Engineer: The binder covers a strand edge and a neighbouring, largely acidic helix on the HicB-like antitoxin domain of a bacterial toxin-antitoxin system.

The target's sequence is: MRKIDLKIAIWKEGKYYVAQCLNVDISSFGKTKKEALENLDEALALYFEDAKAEKVSKIEKPELVNISLKYA

The starting nanobody is: QVQLVESGGGLVQAGDSLRLSCAASGLTGRILLMGWFRQAPGREREFVASIFRRSGRTYGTDSVKGRFAISRDNAKNTMYLQMNSLKPEDTAVYYCAAQEVTPSTTGYNYWGQGTQVTVSS

The predicted pose of the binder on its target:
């Protein structure tokens, strides 16, 4: 019925990939990118099925930026 | 009101097997996965194994790979941890845990009180 445009970020942490949906700040993980996305899909399905979709932040053109932080 | 109650712990010899049970009540439709953690005296709680609610996909920490198996029985709302080839280093309090899917929440939201497993050499 309803289709939602979601932005997913994927990165590696040790042996696992982490996939995060930026729009609703829900994440999951897996041993491969495909597996992480499948697990995230399960999490998103549970979120949207069990309650009305509430706040879904609009995310346009997300960028990855490197910043070096120094502190004393 | 999600409640998790562990059982099945005990004192066993190295090489023995045990099966832990986690009886769950009050599970919501947003429970994504359930898991087992353990904490030995003087050490931090560590992840052991987890299982996804719908897919049944499982994960386990390297130190128990091939020896422990997580499973569940949805009809009984019960999760299990089959522990084979037990070693003294497996001695710990074992905790059942569950993760509810909510925005900005990571990790496990619900915890049982724990069950003691002691493995003597």
């Amino acid at each position: 019925m309803r289709k939602i445009d979601l932005k997913i970020a994927i990165w590696k942490e040790g042996k696992y990939y982490v996939a995060q949906c930026l729009n609703v700040d829900i994440s999951s993980f897996g041993k491969t990118k495909k597996e992480a996305l499948e697990n995230l899909d399960e999490a998103l399905a549970l979120y949207f099925e069990d309650a009305k979709a509430e706040k879904v932040s609009k995310i346009e053109k997300p960028e990855l930026v490197n910043i070096s932080l120094k502190y004393a | 009101q999600v409640q998790l109650v562990e059982s099945g712990g005990g004192l066993v010899q190295a090489g023995d097997s045990l099966r832990l049970s986690c009886a769950a009540s009050g599970l919501t439709g947003r429970i994504l996965l359930m898991g087992w953690f353990r904490q030995a005296p003087g050490r931090e709680r560590e992840f052991v194994a987890s299982i996804f609610r719908r897919s049944g996909r499982t994960y386990g920490t390297d130190s128990v790979k091939g020896r422990f198996a997580i499973s569940r029985d949805n009809a009984k709302n019960t999760m299990y941890l089959q522990m084979n080839s037990l070693k003294p280093e497996d001695t710990a309090v074992y905790y059942c845990a569950a993760q509810e899917v909510t925005p900005s929440t990571t990790g496990y939201n619900y915890w049982g009180q724990g069950t003691q497993v002691t493995v003597s050499s």

How do they meet?

Analyst: With each chain numbered sequentially, the nanobody's CDR2 lies along target helix residues E35 to E49 and reaches strand residue F29. CDR3 meets the target's D25, I26, A43 and Y47, while CDR1 also touches the helix. All structures and binding changes here are a computational model's predictions, not measurements.

Engineer: What does P103V do in the binder's CDR3?

Analyst: It is predicted to bind far worse. P103 rests against the target's Y47, and with valine there is no reliable binding pose. Proline may hold this loop in a useful shape. The starting design remains the baseline.

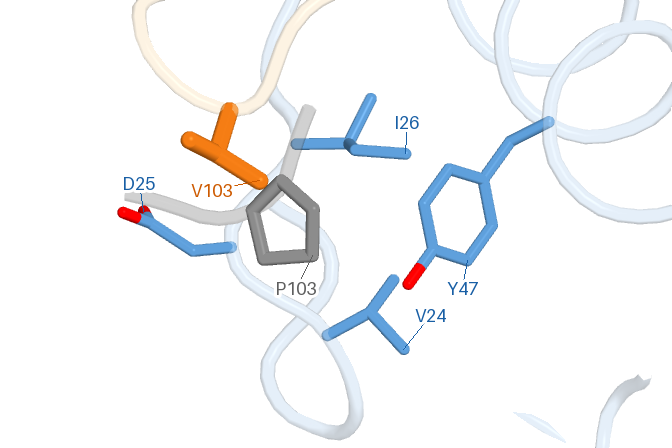
P103V near target V24, D25, I26 and Y47, with the old side chain gray, the new one orange and target residues blue, as in all close-ups. In every panel, a dashed line is a polar contact in that particular model; a bond that most other predictions lack is treated as absent in the text.

Engineer: And T105Y, further along that loop?

Analyst: That design is predicted to bind better and becomes the baseline. Neither threonine nor tyrosine makes a consistent target contact here, so the contacts don't explain the gain.

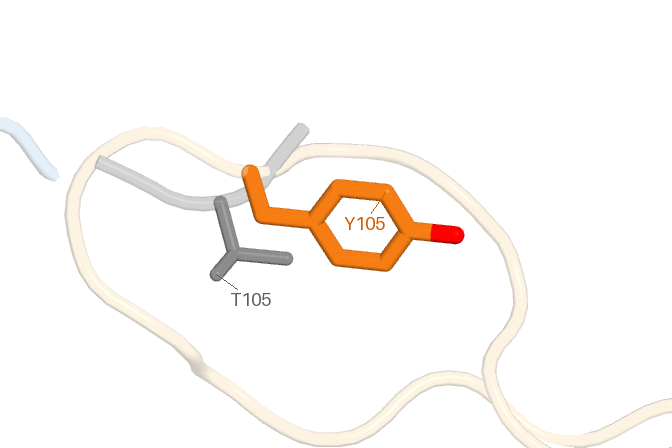
T105Y, with no target residue close enough to be drawn.

Engineer: What about P103E?

Analyst: Predicted binding is far worse, so the change is dropped. The proline's contact with target Y47 gives way to an uncertain pose. Glutamate brings both backbone freedom and a negative charge near target D25, and either could matter.

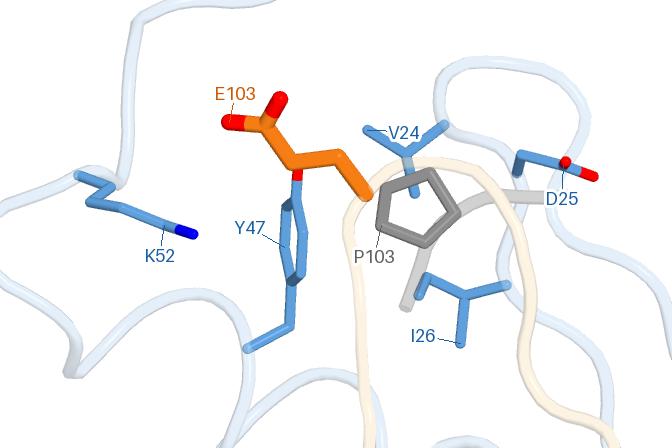
P103E near target V24, D25, I26, Y47 and K52.

Engineer: How does Y59T fare in CDR2?

Analyst: It is predicted to bind far worse, with no dependable pose, and tyrosine stays. Y59 nestles against the target's Y16, F29, G30 and K31 while hydrogen bonding to E35 and N39. Threonine keeps a hydroxyl but is probably too short to bridge strand and helix.

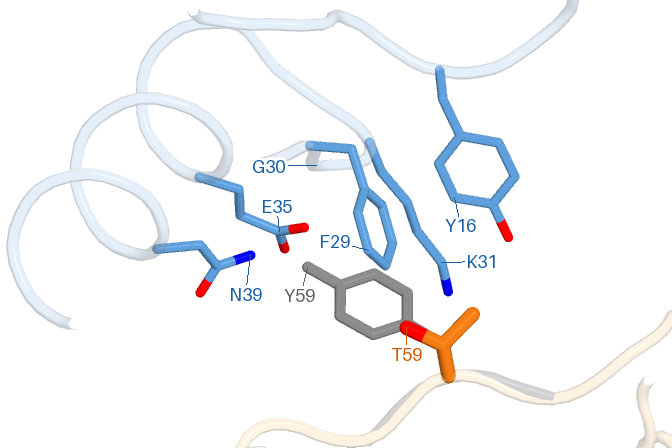
Y59T laid onto the earlier pose, with target Y16, F29, G30, K31, E35 and N39.

Engineer: Y59N puts an amide there. What follows?

Analyst: Far worse predicted binding, and the baseline holds. Asparagine can form hydrogen bonds, but it lacks the broad ring that lies against target Y16 and F29, and the model cannot place the binder reliably.

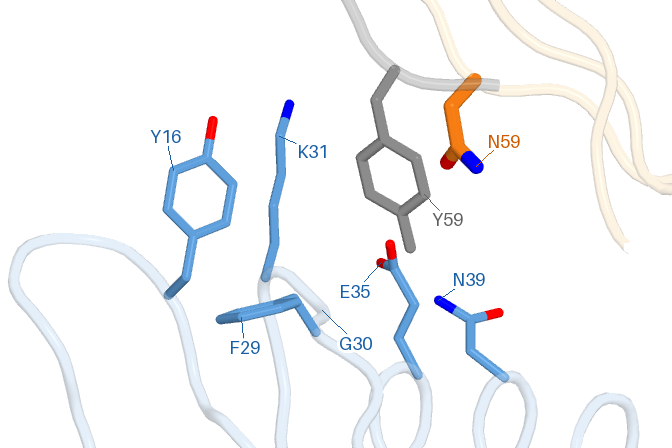
Y59N near target Y16, F29, G30, K31, E35 and N39.

Engineer: And Y59A?

Analyst: This too is predicted to bind far worse and is set aside. Alanine removes ring and hydroxyl together, and the pose is unresolved. Merely making room appears to offer nothing.

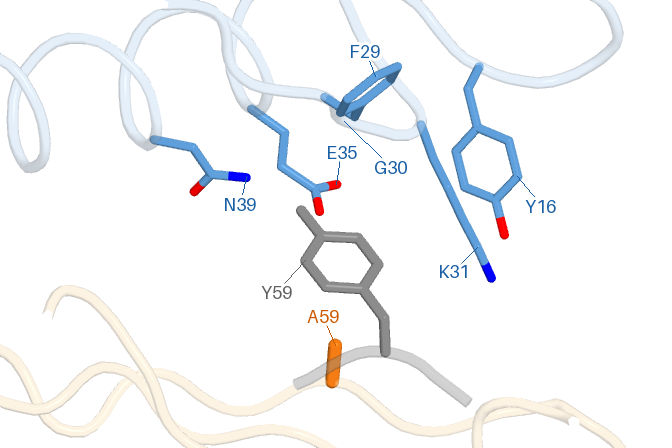
Y59A beside target Y16, F29, G30, K31, E35 and N39.

Engineer: What happens with Y59M/S104Y?

Analyst: The pair is predicted to bind far worse, without a trustworthy pose, so neither change is kept. Methionine cannot reproduce Y59's hydrogen bonds. In CDR3, S104 bonds to target D25 through backbone and side chain, an arrangement a bulky tyrosine could disturb. Their separate effects are unknown.

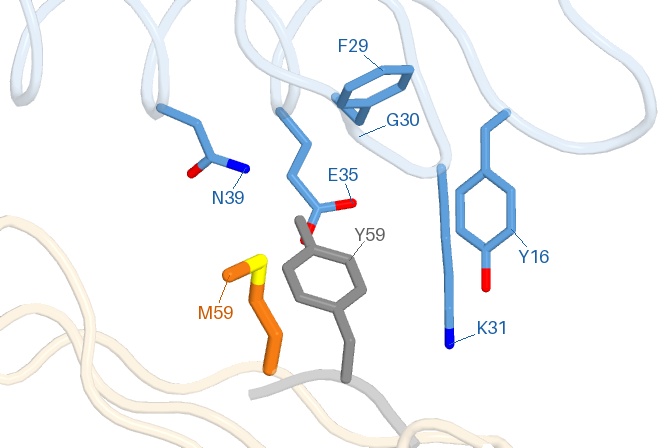
Y59M near target Y16, F29, G30, K31, E35 and N39.

Engineer: How about F52Y/R57H, both in CDR2?

Analyst: That design is predicted to bind worse, leaving the baseline in place. Y52 touches target N39 and E42, as phenylalanine does. H57 keeps the hydrogen bond to N39 and lies against E35 and E38, but arginine's salt bridge to E38 is gone. Elsewhere, binder T58 gains a backbone hydrogen bond to target K31, and binder R30 leaves target Y47. Losing positive charge beside an acidic helix is a plausible cost, though neither change is isolated.

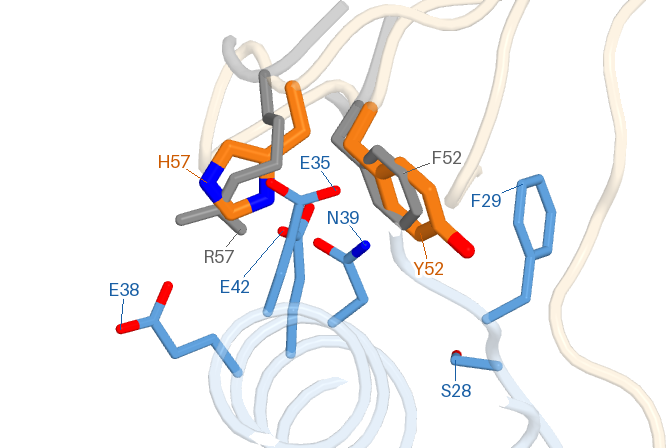
F52Y/R57H with target S28, F29, E35, E38, N39 and E42.

Engineer: What does V101I do in CDR3?

Analyst: It is predicted to bind far worse, so valine stays. V101 sits in a hydrophobic patch formed by target I26, A43, L46 and Y47, whereas isoleucine yields no convincing pose. One extra carbon may be too much for the space.

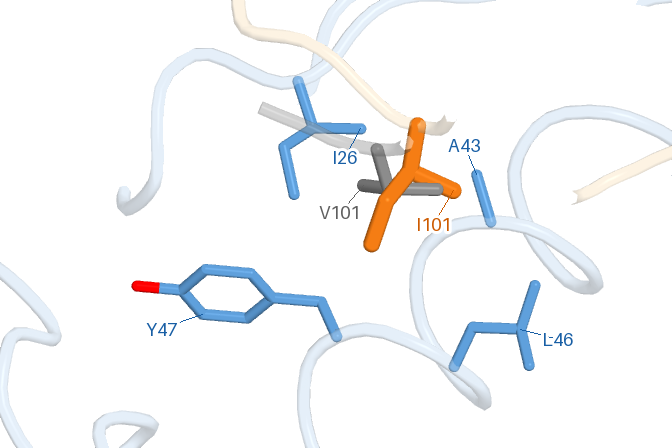
V101I against target I26, A43, L46 and Y47.

Engineer: And R54S in CDR2?

Analyst: The prediction is worse binding, and arginine is retained. Serine keeps the backbone hydrogen bond and contact with target E42, but loses the contact with L46 and the salt bridge to E49. Arginine's length and charge both seem useful along this helix.

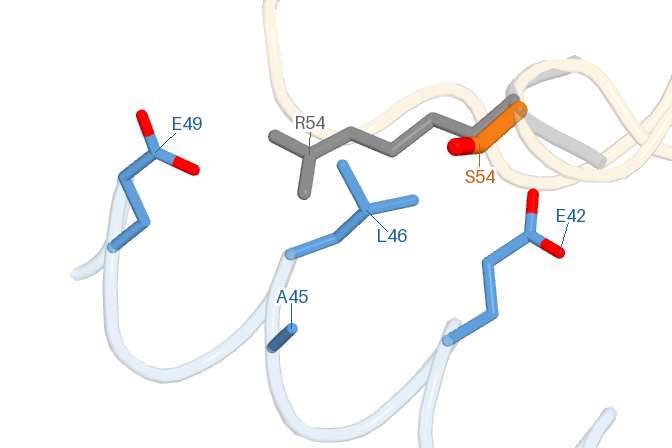
R54S near target E42, A45, L46 and E49.

Engineer: What comes of V101P?

Analyst: It is predicted to bind better, and joins T105Y in the baseline. Proline touches the same four hydrophobic target residues as valine, but its neighbours shift. Binder T102 now pairs backbone to backbone with target S27, while P103 rests against D25 and makes a backbone hydrogen bond to S27. Binder R30 loses contact with target Y47, and binder L32 and R54 with L46. Proline's ring plausibly sets the loop against the strand edge, outweighing those losses.

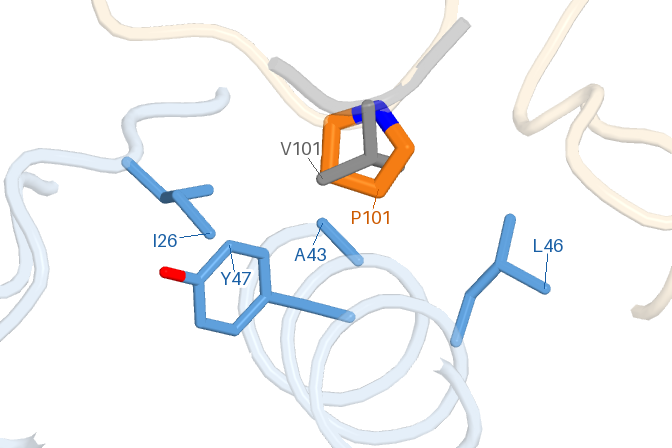
V101P against target I26, A43, L46 and Y47.

Engineer: How does F52H do?

Analyst: It is predicted to bind far worse and is discarded. F52 lies between target F29, N39 and E42, and with histidine the pose becomes uncertain. A smaller, more polar ring may fill that space poorly.

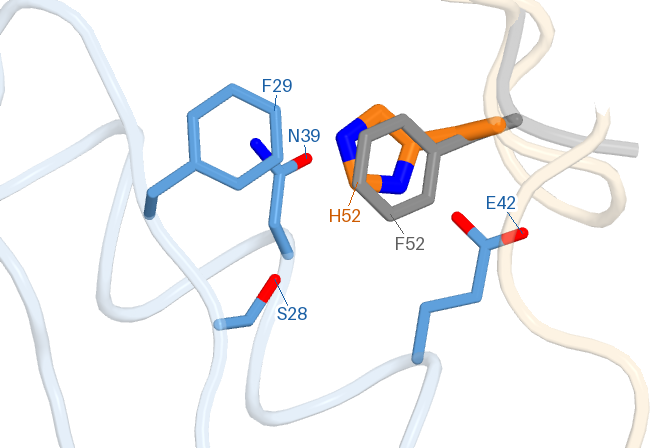
F52H laid onto the earlier pose, with target S28, F29, N39 and E42.

Engineer: What does P103E do on this baseline?

Analyst: Predicted binding is about the same, so P103 stays. Glutamate preserves the contact with target D25 and the backbone bond to S27. It adds a backbone pairing with D25, perhaps offset by bringing two negative charges together. The same change is far worse with V101, which suggests that P101 takes over some of the job of shaping the loop.

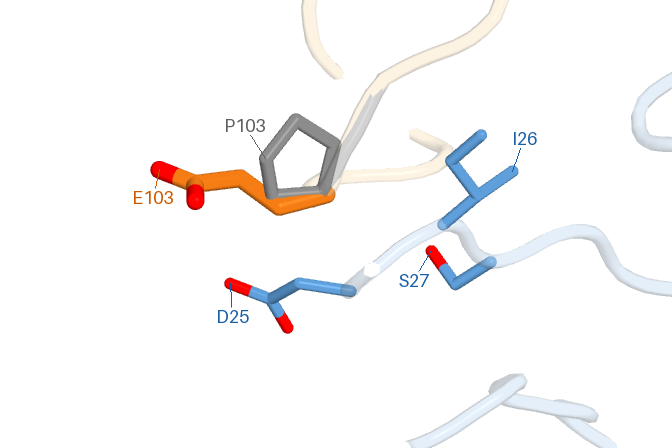
P103E beside target D25, I26 and S27.

Engineer: And Y59D?

Analyst: The model predicts far worse binding and finds no reliable pose, so the baseline stands. Aspartate gives up the ring and would put negative charge near target E35. Since neutral replacements also fare badly, the missing tyrosine is probably the main cause.

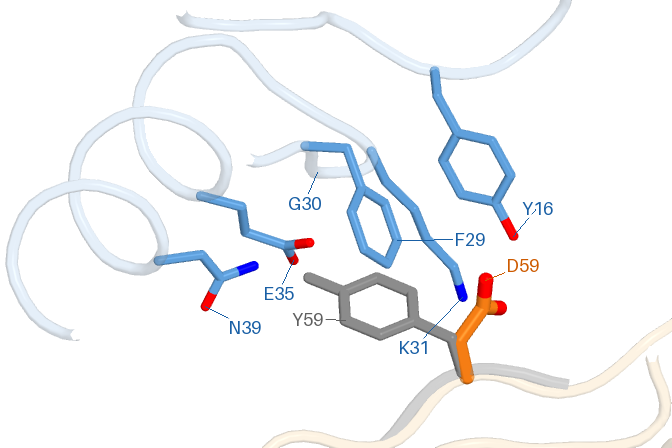
Y59D laid onto the earlier pose, with target Y16, F29, G30, K31, E35 and N39.

Engineer: What about P101E?

Analyst: It is predicted to bind far worse, and proline remains. Glutamate would push a charge into the target's I26, A43, L46 and Y47 patch while freeing the backbone, which may explain why no clear pose emerges.

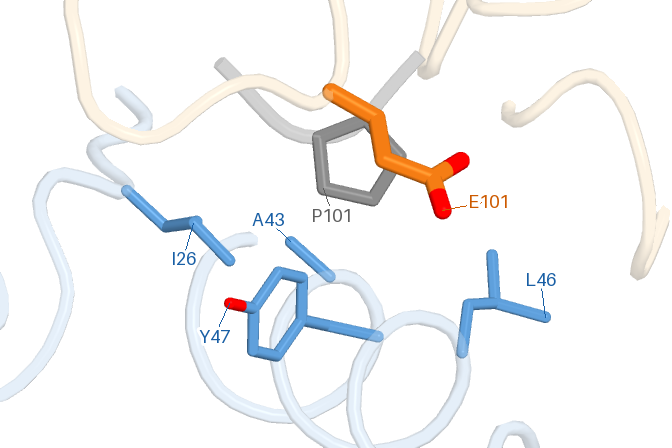
P101E near target I26, A43, L46 and Y47.

Engineer: How does S50L/T102S fare?

Analyst: This design is predicted to bind better and becomes the baseline. In CDR2, S50 only grazes target F29, whereas leucine sits against it, and binder F52 loses its own contact there. In CDR3, S102 keeps threonine's backbone pairing with target S27. Better hydrophobic cover of F29 is a reasonable guess, but the two changes cannot be credited separately.

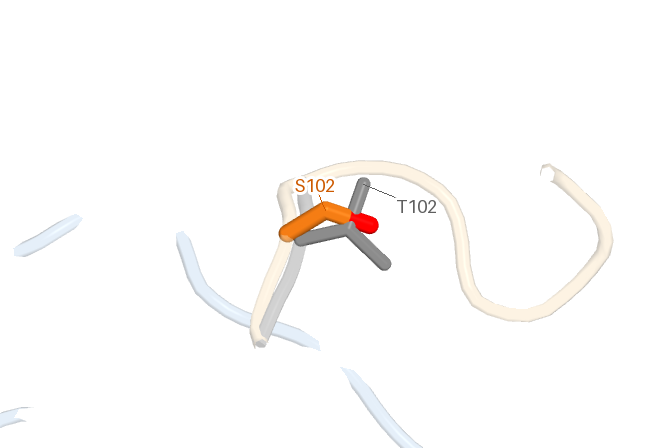
T102S, with no target residue close enough to be drawn.

Engineer: Which design is best overall?

Analyst: The one carrying S50L/V101P/T102S/T105Y. It is predicted to bind far better than the start, with moderate confidence in its interface. Here Y105 does engage the target, touching E13, V18, S28 and F29 and hydrogen bonding to E13 and, through its backbone, S27. Binder R54 also touches target L46 again.

Its sequence is: QVQLVESGGGLVQAGDSLRLSCAASGLTGRILLMGWFRQAPGREREFVALIFRRSGRTYGTDSVKGRFAISRDNAKNTMYLQMNSLKPEDTAVYYCAAQEPSPSYTGYNYWGQGTQVTVSS

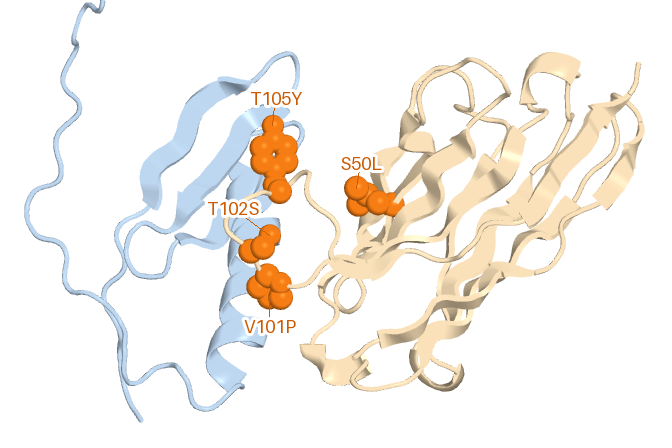
The final complex, with the target pale blue, the binder pale orange and side chains that differ from the start as orange spheres.

Engineer: So what does this target want from a binder?

Analyst: The predictions favor tyrosine at binder position 59, bridging the target's strands and helix, and a compact nonpolar residue at 101, preferably proline, in the patch around target I26 and Y47. They favor CDR3 backbone bonds from 102 and 103 to target S27, with tyrosine at 105. The best design also has leucine at 50 against target F29 and phenylalanine at 52 against the helix. Arginine suits 54, opposite target E49, and probably 57, opposite E38.

The predictions argue against shrinking Y59, putting isoleucine or glutamate at 101, histidine at 52 or serine at 54, and replacing P103 unless proline occupies 101.